# Mutating a nanobody against a bacterial DUF433 domain-containing protein

Target sequence: MAANRISRNPAILGGKPCITGTRIPVTTILEMLEDGLFFDDIVRDYYPQLSAADIKACLEYAKTVADDV

Starting nanobody (numbered sequentially, like the target): QVQLVESGGGLVQAGGSLRLSCAASGSIDNIDMYGWYRQAPGKQRELVAAIFDDGGIEYGDFVKGRFTISRGNAKNTVYLQMNSLSVEDTAVYYCAAIEPRPGSATLAYWGQGTQVTVSS

Modelled complex:
């Protein structure tokens, strides 16, 4: 579980899951991955404040949601 | 297309202040985030401040209340007020913008950078 890297805050985007310490939603990262961007592309060209571990945490979050149903 | 042009960099003594400006031009209606980033020689680029279309603001940990990001009345200018500068703030400062596009890949734009040098 990547709980330390993904969090919800009601004051941030109505409580959408975001990378901890940012206003970057998990869904934004998932959409970039769907568009064919690699982890390095996202960090280098879009969000240098993120790490590969943050992007992996978005995937782990999505996996957890998929498994819970 | 979006072009970003930074200005306001320069040489300043430690403890001093600078105000950076970023002028955005082109098709800016769909920009959802403007950011200031910095890169010192031999270091990775790091977030200084970001301002989102919803009004949200984020700062890098090292800012510690010293810097303030803001937008001009027309949504085409972003400012970074930098107070209490120290030698560790010496870097090239970049303006960046993120443009989501419905049905297309998201675009990121970067300015050319403006040098900030803090002398002791």
């Amino acid at each position: 579980m990547a709980a330390n890297r993904i969090s919800r805050n009601p004051a941030i985007l109505g409580g959408k899951p975001c990378i901890t310490g940012t206003r970057i939603p998990v869904t934004t990262i998932l959409e970039m991955l769907e568009d064919g961007l690699f982890f390095d592309d996202i960090v280098r060209d879009y969000y240098p404040q993120l790490s590969a571990a943050d992007i992996k945490a978005c995937l782990e979050y999505a996996k957890t949601v998929a498994d819970d149903v | 297309q979006v072009q970003l042009v930074e200005s306001g960099g320069g040489l300043v003594q430690a403890g001093g202040s600078l105000r950076l400006s970023c002028a955005a031009s082109g098709s800016i209606d769909n920009i959802d985030m403007y950011g200031w980033y910095r890169q010192a020689p031999g270091k990775q680029r790091e977030l200084v401040a970001a301002i989102f279309d919803d009004g949200g603001i984020e700062y890098g940990d090292f800012v510690k209340g010293r810097f303030t990001i803001s937008r001009g009345n027309a949504k085409n200018t972003v400012y970074l007020q930098m107070n209490s500068l120290s030698v560790e703030d010496t870097a090239v400062y970049y303006c960046a913008a993120i443009e989501p596009r419905p049905g297309s890949a998201t675009l990121a734009y970067w300015g050319q950078g403006t040098q900030v040098t803090v002398s002791s």

Every structure and effect described here comes from computer prediction, not from measurement.

## Variant 1

The starting nanobody, the first running best, has no reliable placement on the target, so its contacts are unknown. What does G56W + T106M, in its CDR2 and CDR3 loops respectively, do?

Prediction: Computed binding goes down. Both mutations add hydrophobic bulk, but the placement remains uncertain, so no contact explains the loss.

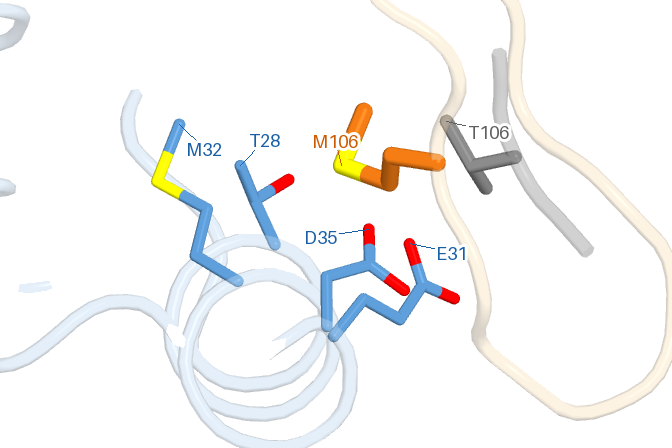
T106M near target T28, E31, M32 and D35, with the old binder overlaid on the new pose (old side chain gray, new orange, target residues blue). In every panel, a dashed line is a polar contact in that particular model; a bond that most other predictions lack is treated as absent in the text.

## Variant 2

What happens with I28T + A108G, which makes a CDR1 residue more polar and removes a methyl group from CDR3?

Prediction: Computed binding is about the same. The nanobody still lacks a dependable pose, and neither mutation is kept.

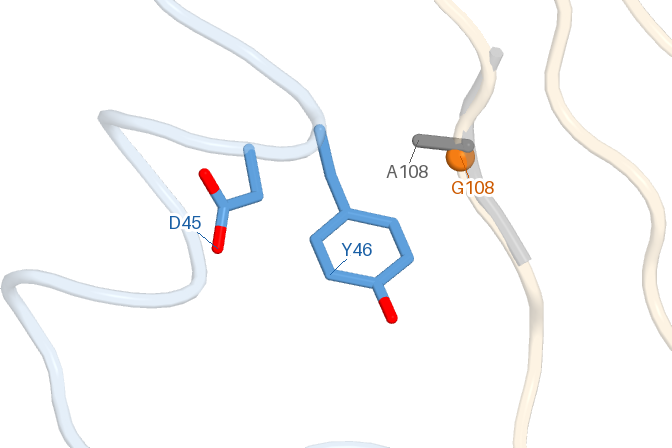
A108G beside target D45 and Y46.

## Variant 3

In CDR2, F52Y + E58D adds a hydroxyl to an aromatic ring and shortens an acidic side chain. Do these conservative changes matter?

Prediction: The pair leaves predicted binding essentially unchanged. No clear interface emerges, and the starting design stays the running best.

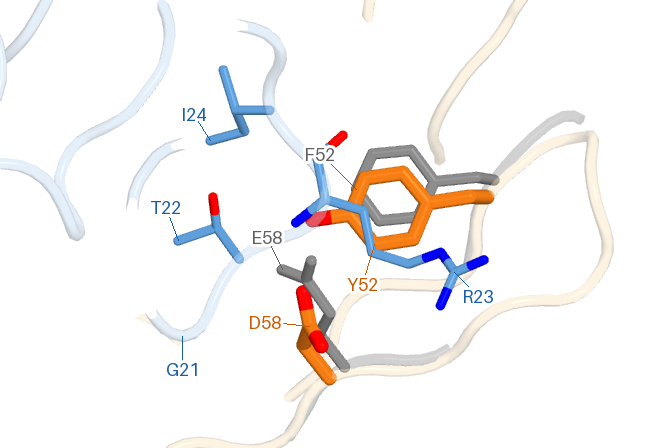
F52Y + E58D with target G21, T22, R23 and I24.

## Variant 4

At the same positions, F52E + E58N trades the ring for an acid and the existing acid for a neutral amide. How does this fare?

Prediction: It is predicted to weaken binding. With no trustworthy pose before or after, the cause is unclear.

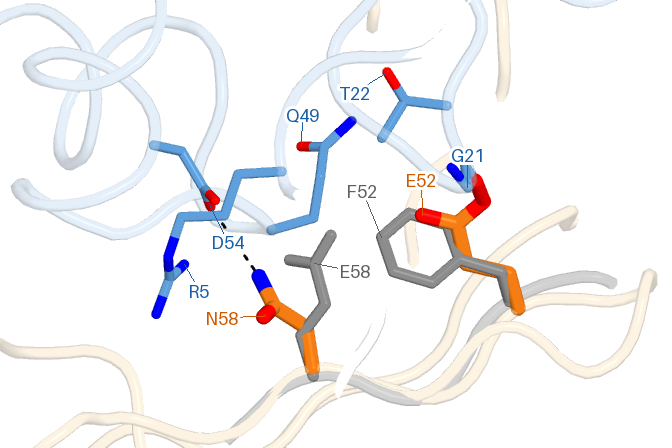
F52E + E58N near target R5, G21, T22, Q49 and D54, with the old binder overlaid on the new pose.

## Variant 5

What does A108P, which restricts the CDR3 backbone, do to the starting design?

Prediction: Computed binding falls. The complex is too uncertain to show why, and the alanine stays.

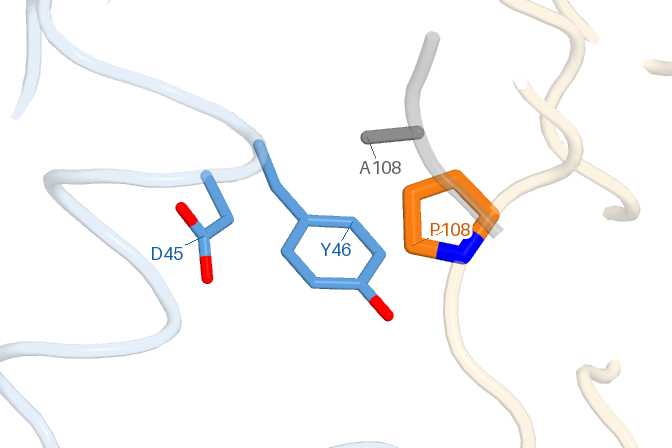
A108P next to target D45 and Y46.

## Variant 6

T106L replaces a small polar CDR3 residue with a larger hydrophobic one. What follows?

Prediction: The mutation is predicted to weaken binding in this design. There is still no settled pose from which to read a reason.

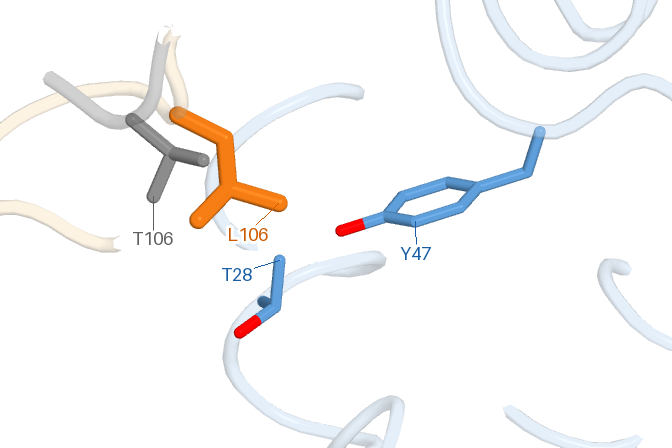
T106L near target T28 and Y47, with the old binder superimposed on the new pose.

## Variant 7

What is the effect of D54Y + E58N, which removes two negative charges from CDR2?

Prediction: Computed binding goes down, so the running best is unchanged. One or both acids may be useful, but no reliable contacts are available to support that inference.

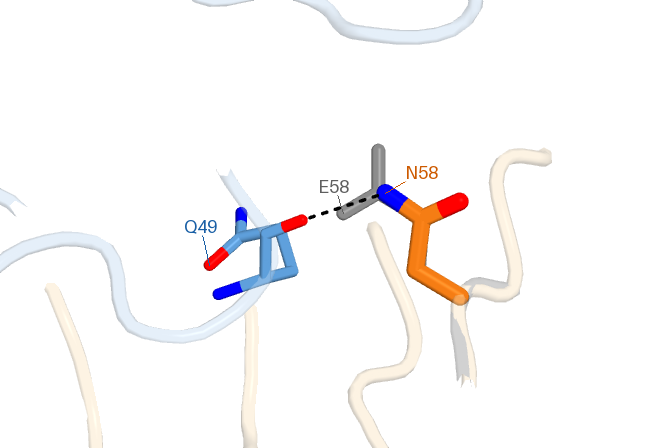
E58N near target Q49, with the old binder superimposed on the new pose.

## Variant 8

E58D + P100R shortens the CDR2 acid and swaps a rigid CDR3 proline for a long, positive arginine. Neither old residue has known contacts. How does the design respond?

Prediction: Computed binding goes up sharply, making this the running best, and a credible pose appears. Binder D58 rests against target T22 and R23 and hydrogen-bonds to the R23 backbone. Binder R100 lies against target T28, hydrogen-bonds to it, and forms a salt bridge with target E31. These polar contacts plausibly anchor both loops, though the gain belongs to the pair.

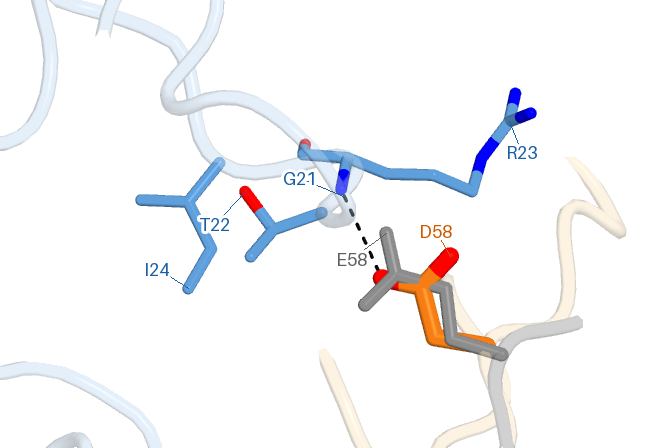
E58D with target G21, T22, R23 and I24.

## Variant 9

Binder G56 in CDR2 grazes target R23, and S104 in CDR3 grazes target D35. What does G56E + S104K do by placing an opposite charge near each?

Prediction: It is predicted to weaken binding greatly, and the pose becomes unreliable. Charge pairing needs suitable geometry. Position 56 may depend on glycine's small size or flexibility, but either mutation could be responsible.

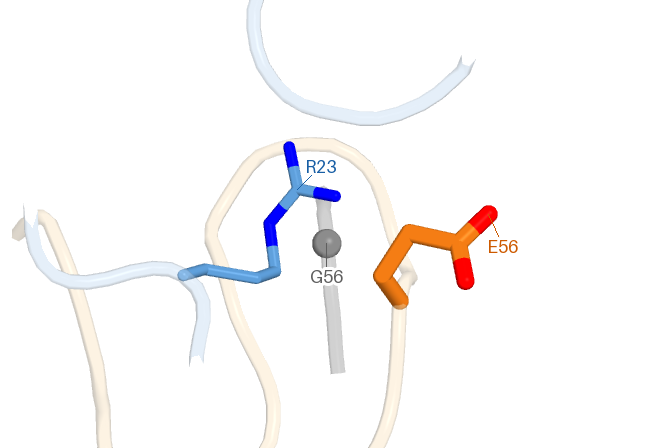
G56E beside target R23.

## Variant 10

Binder R100 contacts target T28 and pairs with target E31. What happens with R100N?

Prediction: Computed binding drops. N100 only brushes T28, with the hydrogen bond and salt bridge gone. Elsewhere, binder M33 loses its packing against target Y47, as does binder D58 against target T22 and R23. Arginine's reach and charge therefore seem to steady the wider interface, and R100 stays.

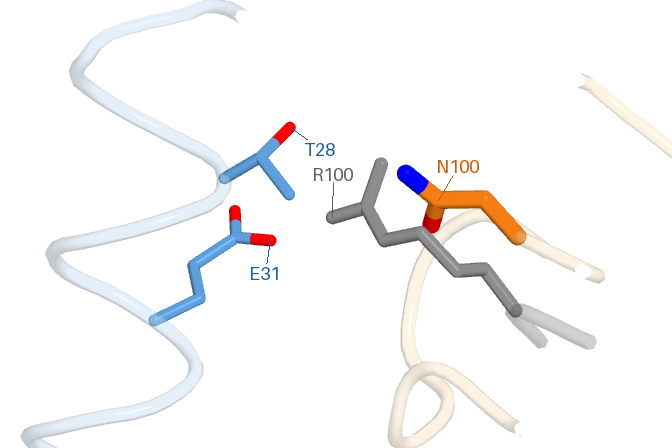
R100N with target T28 and E31.

## Variant 11

Binder A105, in CDR3, makes only glancing contact with target D35. Does A105N change anything?

Prediction: Computed binding holds roughly level, and the mutation is not kept. N105 sits more fully against D35, so added contact alone does not guarantee a predicted gain.

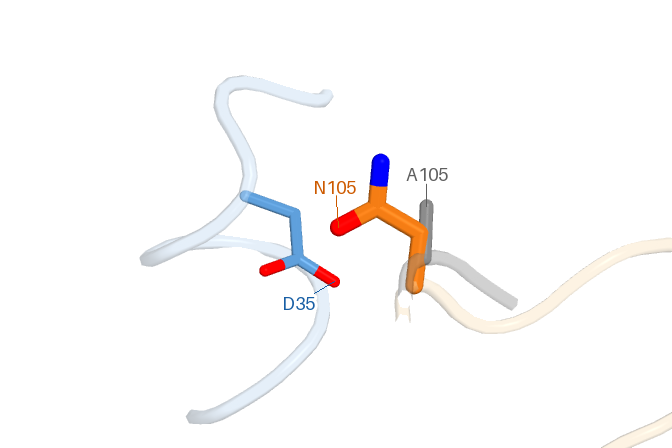
A105N beside target D35.

## Variant 12

Binder D58 engages target T22 and R23, while binder A108 leans on target Y46. What does D58N + A108Y do?

Prediction: The pair is predicted to weaken binding severely, and no dependable pose remains. Losing the negative charge near R23, crowding Y46 with a large ring, or both could account for this.

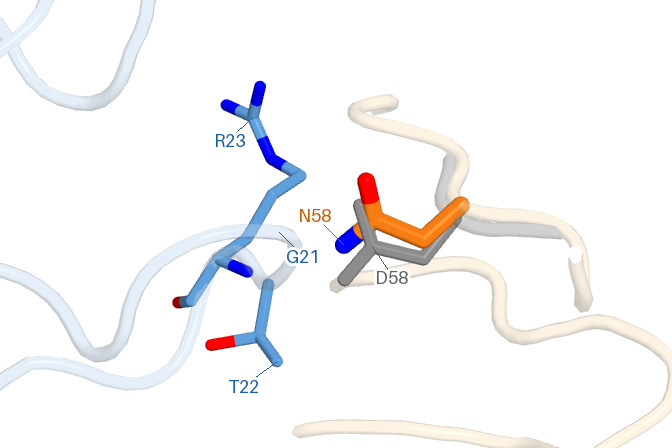
D58N near target G21, T22 and R23, with the variant overlaid on the earlier design's pose.

## Variant 13

In the running best, T106 lies against target M32 and Y46 and makes a backbone hydrogen bond to Y46. How does T106L fare in this setting?

Prediction: It is predicted to strengthen binding and joins the running best. L106 keeps those contacts, although binder R100 loses its packing against target T28. Leucine probably suits the nonpolar surfaces of methionine and tyrosine better than threonine does. The same mutation lowered computed binding in variant 6, suggesting that it helps only once the loop is positioned there.

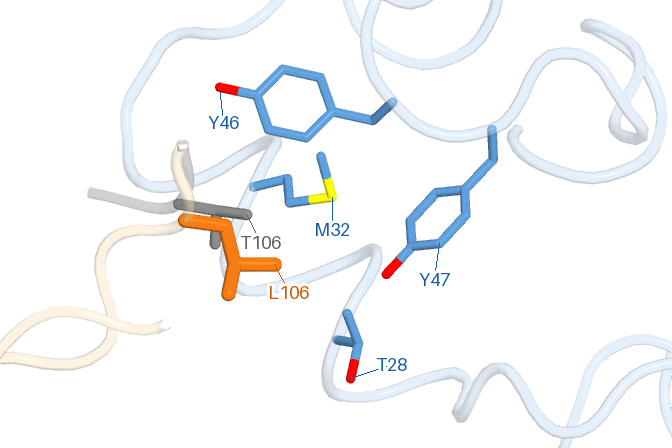
T106L among target T28, M32, Y46 and Y47.

## Variant 14

Binder A108 still rests on target Y46. What does A108Y do without an accompanying mutation?

Prediction: Computed binding goes down steeply, and the nanobody can no longer be placed with confidence. Tyrosine is probably too bulky here. This could also explain variant 12, leaving the effect of D58N unresolved.

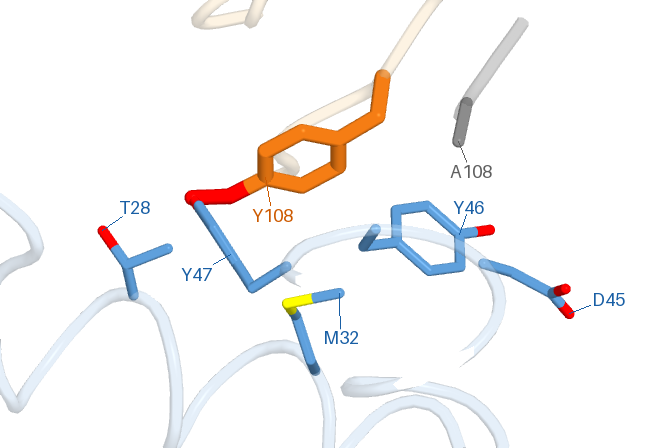
A108Y with target T28, M32, D45, Y46 and Y47.

## Variant 15

A108G removes the binder's methyl group beside target Y46. What does going smaller do?

Prediction: It is predicted to weaken binding. G108 only skims target D45 and Y46, and binder L106 loses its close fit against Y46. Glycine likely leaves a gap or loosens the loop, a cost that variant 2 may have hidden because it had no defined interface to disturb.

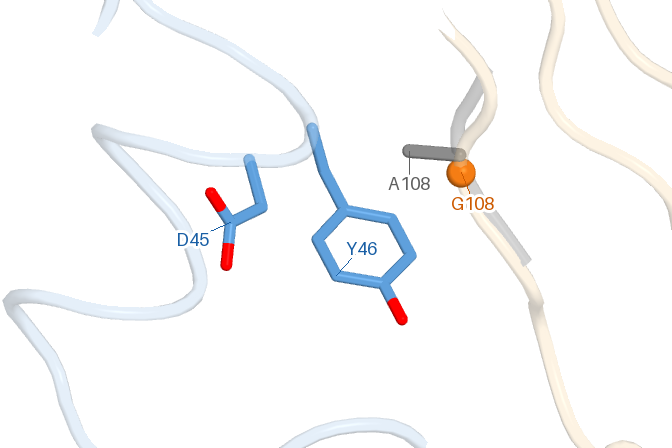
A108G near target D45 and Y46.

## Variant 16

A108P puts a compact ring in place of the alanine touching target Y46. How does the running best respond?

Prediction: Computed binding rises, and the mutation is carried forward. P108 fits against target D45 as well as Y46. Proline may fill the space and stiffen CDR3 without tyrosine's bulk. Its opposite effect in variant 5 suggests that this benefit depends on the mutations gained since.

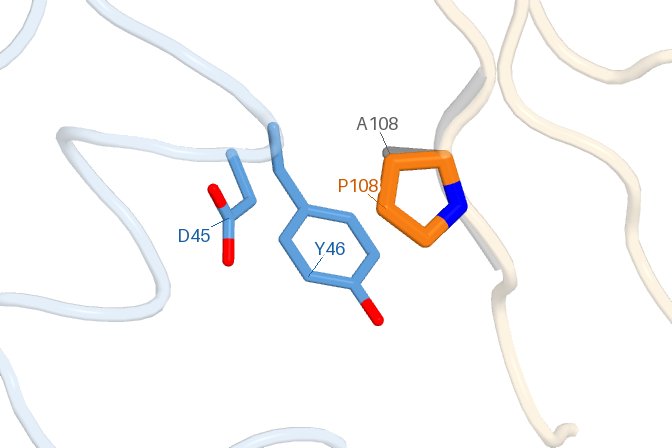
A108P with target D45 and Y46.

## Variant 17

Binder M33, in CDR1, lies against target Y47, while G103 in CDR3 has no consistent target contact. What does M33E + G103S do?

Prediction: Computed binding falls sharply. E33 still meets Y47 and adds a hydrogen bond to it, S103 finds no regular partner, and binder L106 loses its packing against target Y46. Burying a charge may cost more than the hydrogen bond returns, or losing glycine may reshape CDR3. The pair does not separate these explanations.

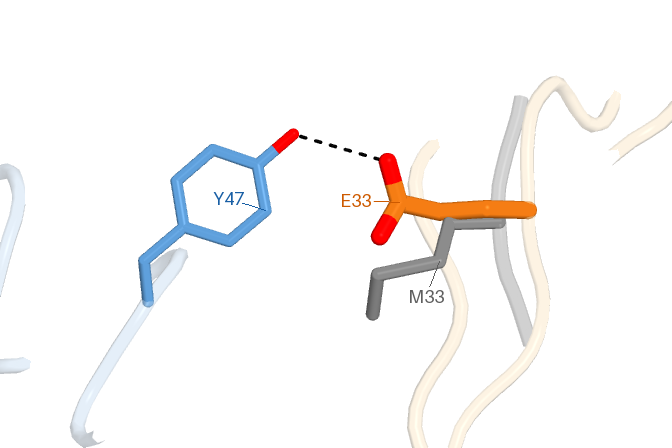
M33E beside target Y47.

## Variant 18

Binder I28 has no lasting contact with the target, and A105 just reaches target D35. What is the effect of I28T + A105R?

Prediction: Computed binding hardly moves, and neither mutation is kept. T28 of the binder gains no steady contact, and R105 only grazes D35, without a salt bridge. Both positions appear peripheral.

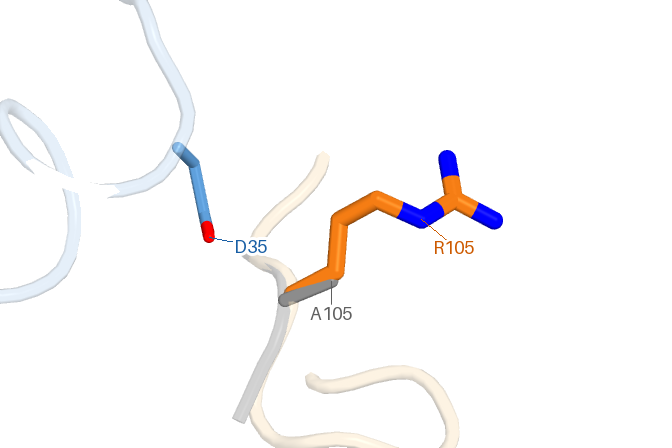
A105R beside target D35.

## What this target wants from a binder

The best design overall carries E58D + P100R + T106L + A108P. It is predicted to bind far more strongly than the start, with moderate confidence in the modelled interface.

Its sequence: QVQLVESGGGLVQAGGSLRLSCAASGSIDNIDMYGWYRQAPGKQRELVAAIFDDGGIDYGDFVKGRFTISRGNAKNTVYLQMNSLSVEDTAVYYCAAIERRPGSALLPYWGQGTQVTVSS

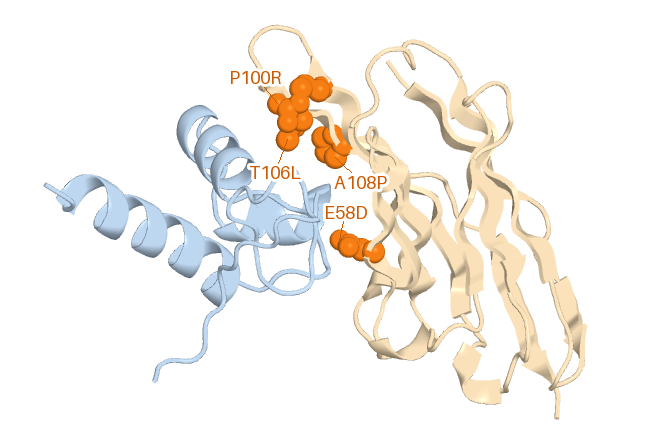
The whole final complex, with the target pale blue, the binder pale orange and side chains that differ from the start as orange spheres.

The predictions favor nonpolar packing around target Y46 and Y47. Binder M33 meets Y47, I98 meets both tyrosines, L106 covers target M32 and Y46, and compact P108 fits against target D45 and Y46. Binder framework residues, never varied here, extend this surface. Y37 contacts target P48 and Q49 and hydrogen-bonds to Q49, L47 touches Q49, and W110 rests on P48 while hydrogen-bonding to the D45 backbone.

They also favor polar anchors: a long, positive side chain at binder position 100 for target E31, and a short acid at 58 beside target T22 and R23, although D58 was never tested alone. Target R23 also lies against binder F52 and forms a salt bridge with binder D54. Leucine at 106 and proline at 108 help only in the designs that already carry D58 and R100.

The predictions argue against a bulky ring or glycine at binder position 108 and a short, neutral residue at 100. With less certainty, since the mutations came in pairs, they also disfavor acids at 33 and 56. Reaching for target D35 from position 105 brings no computed gain.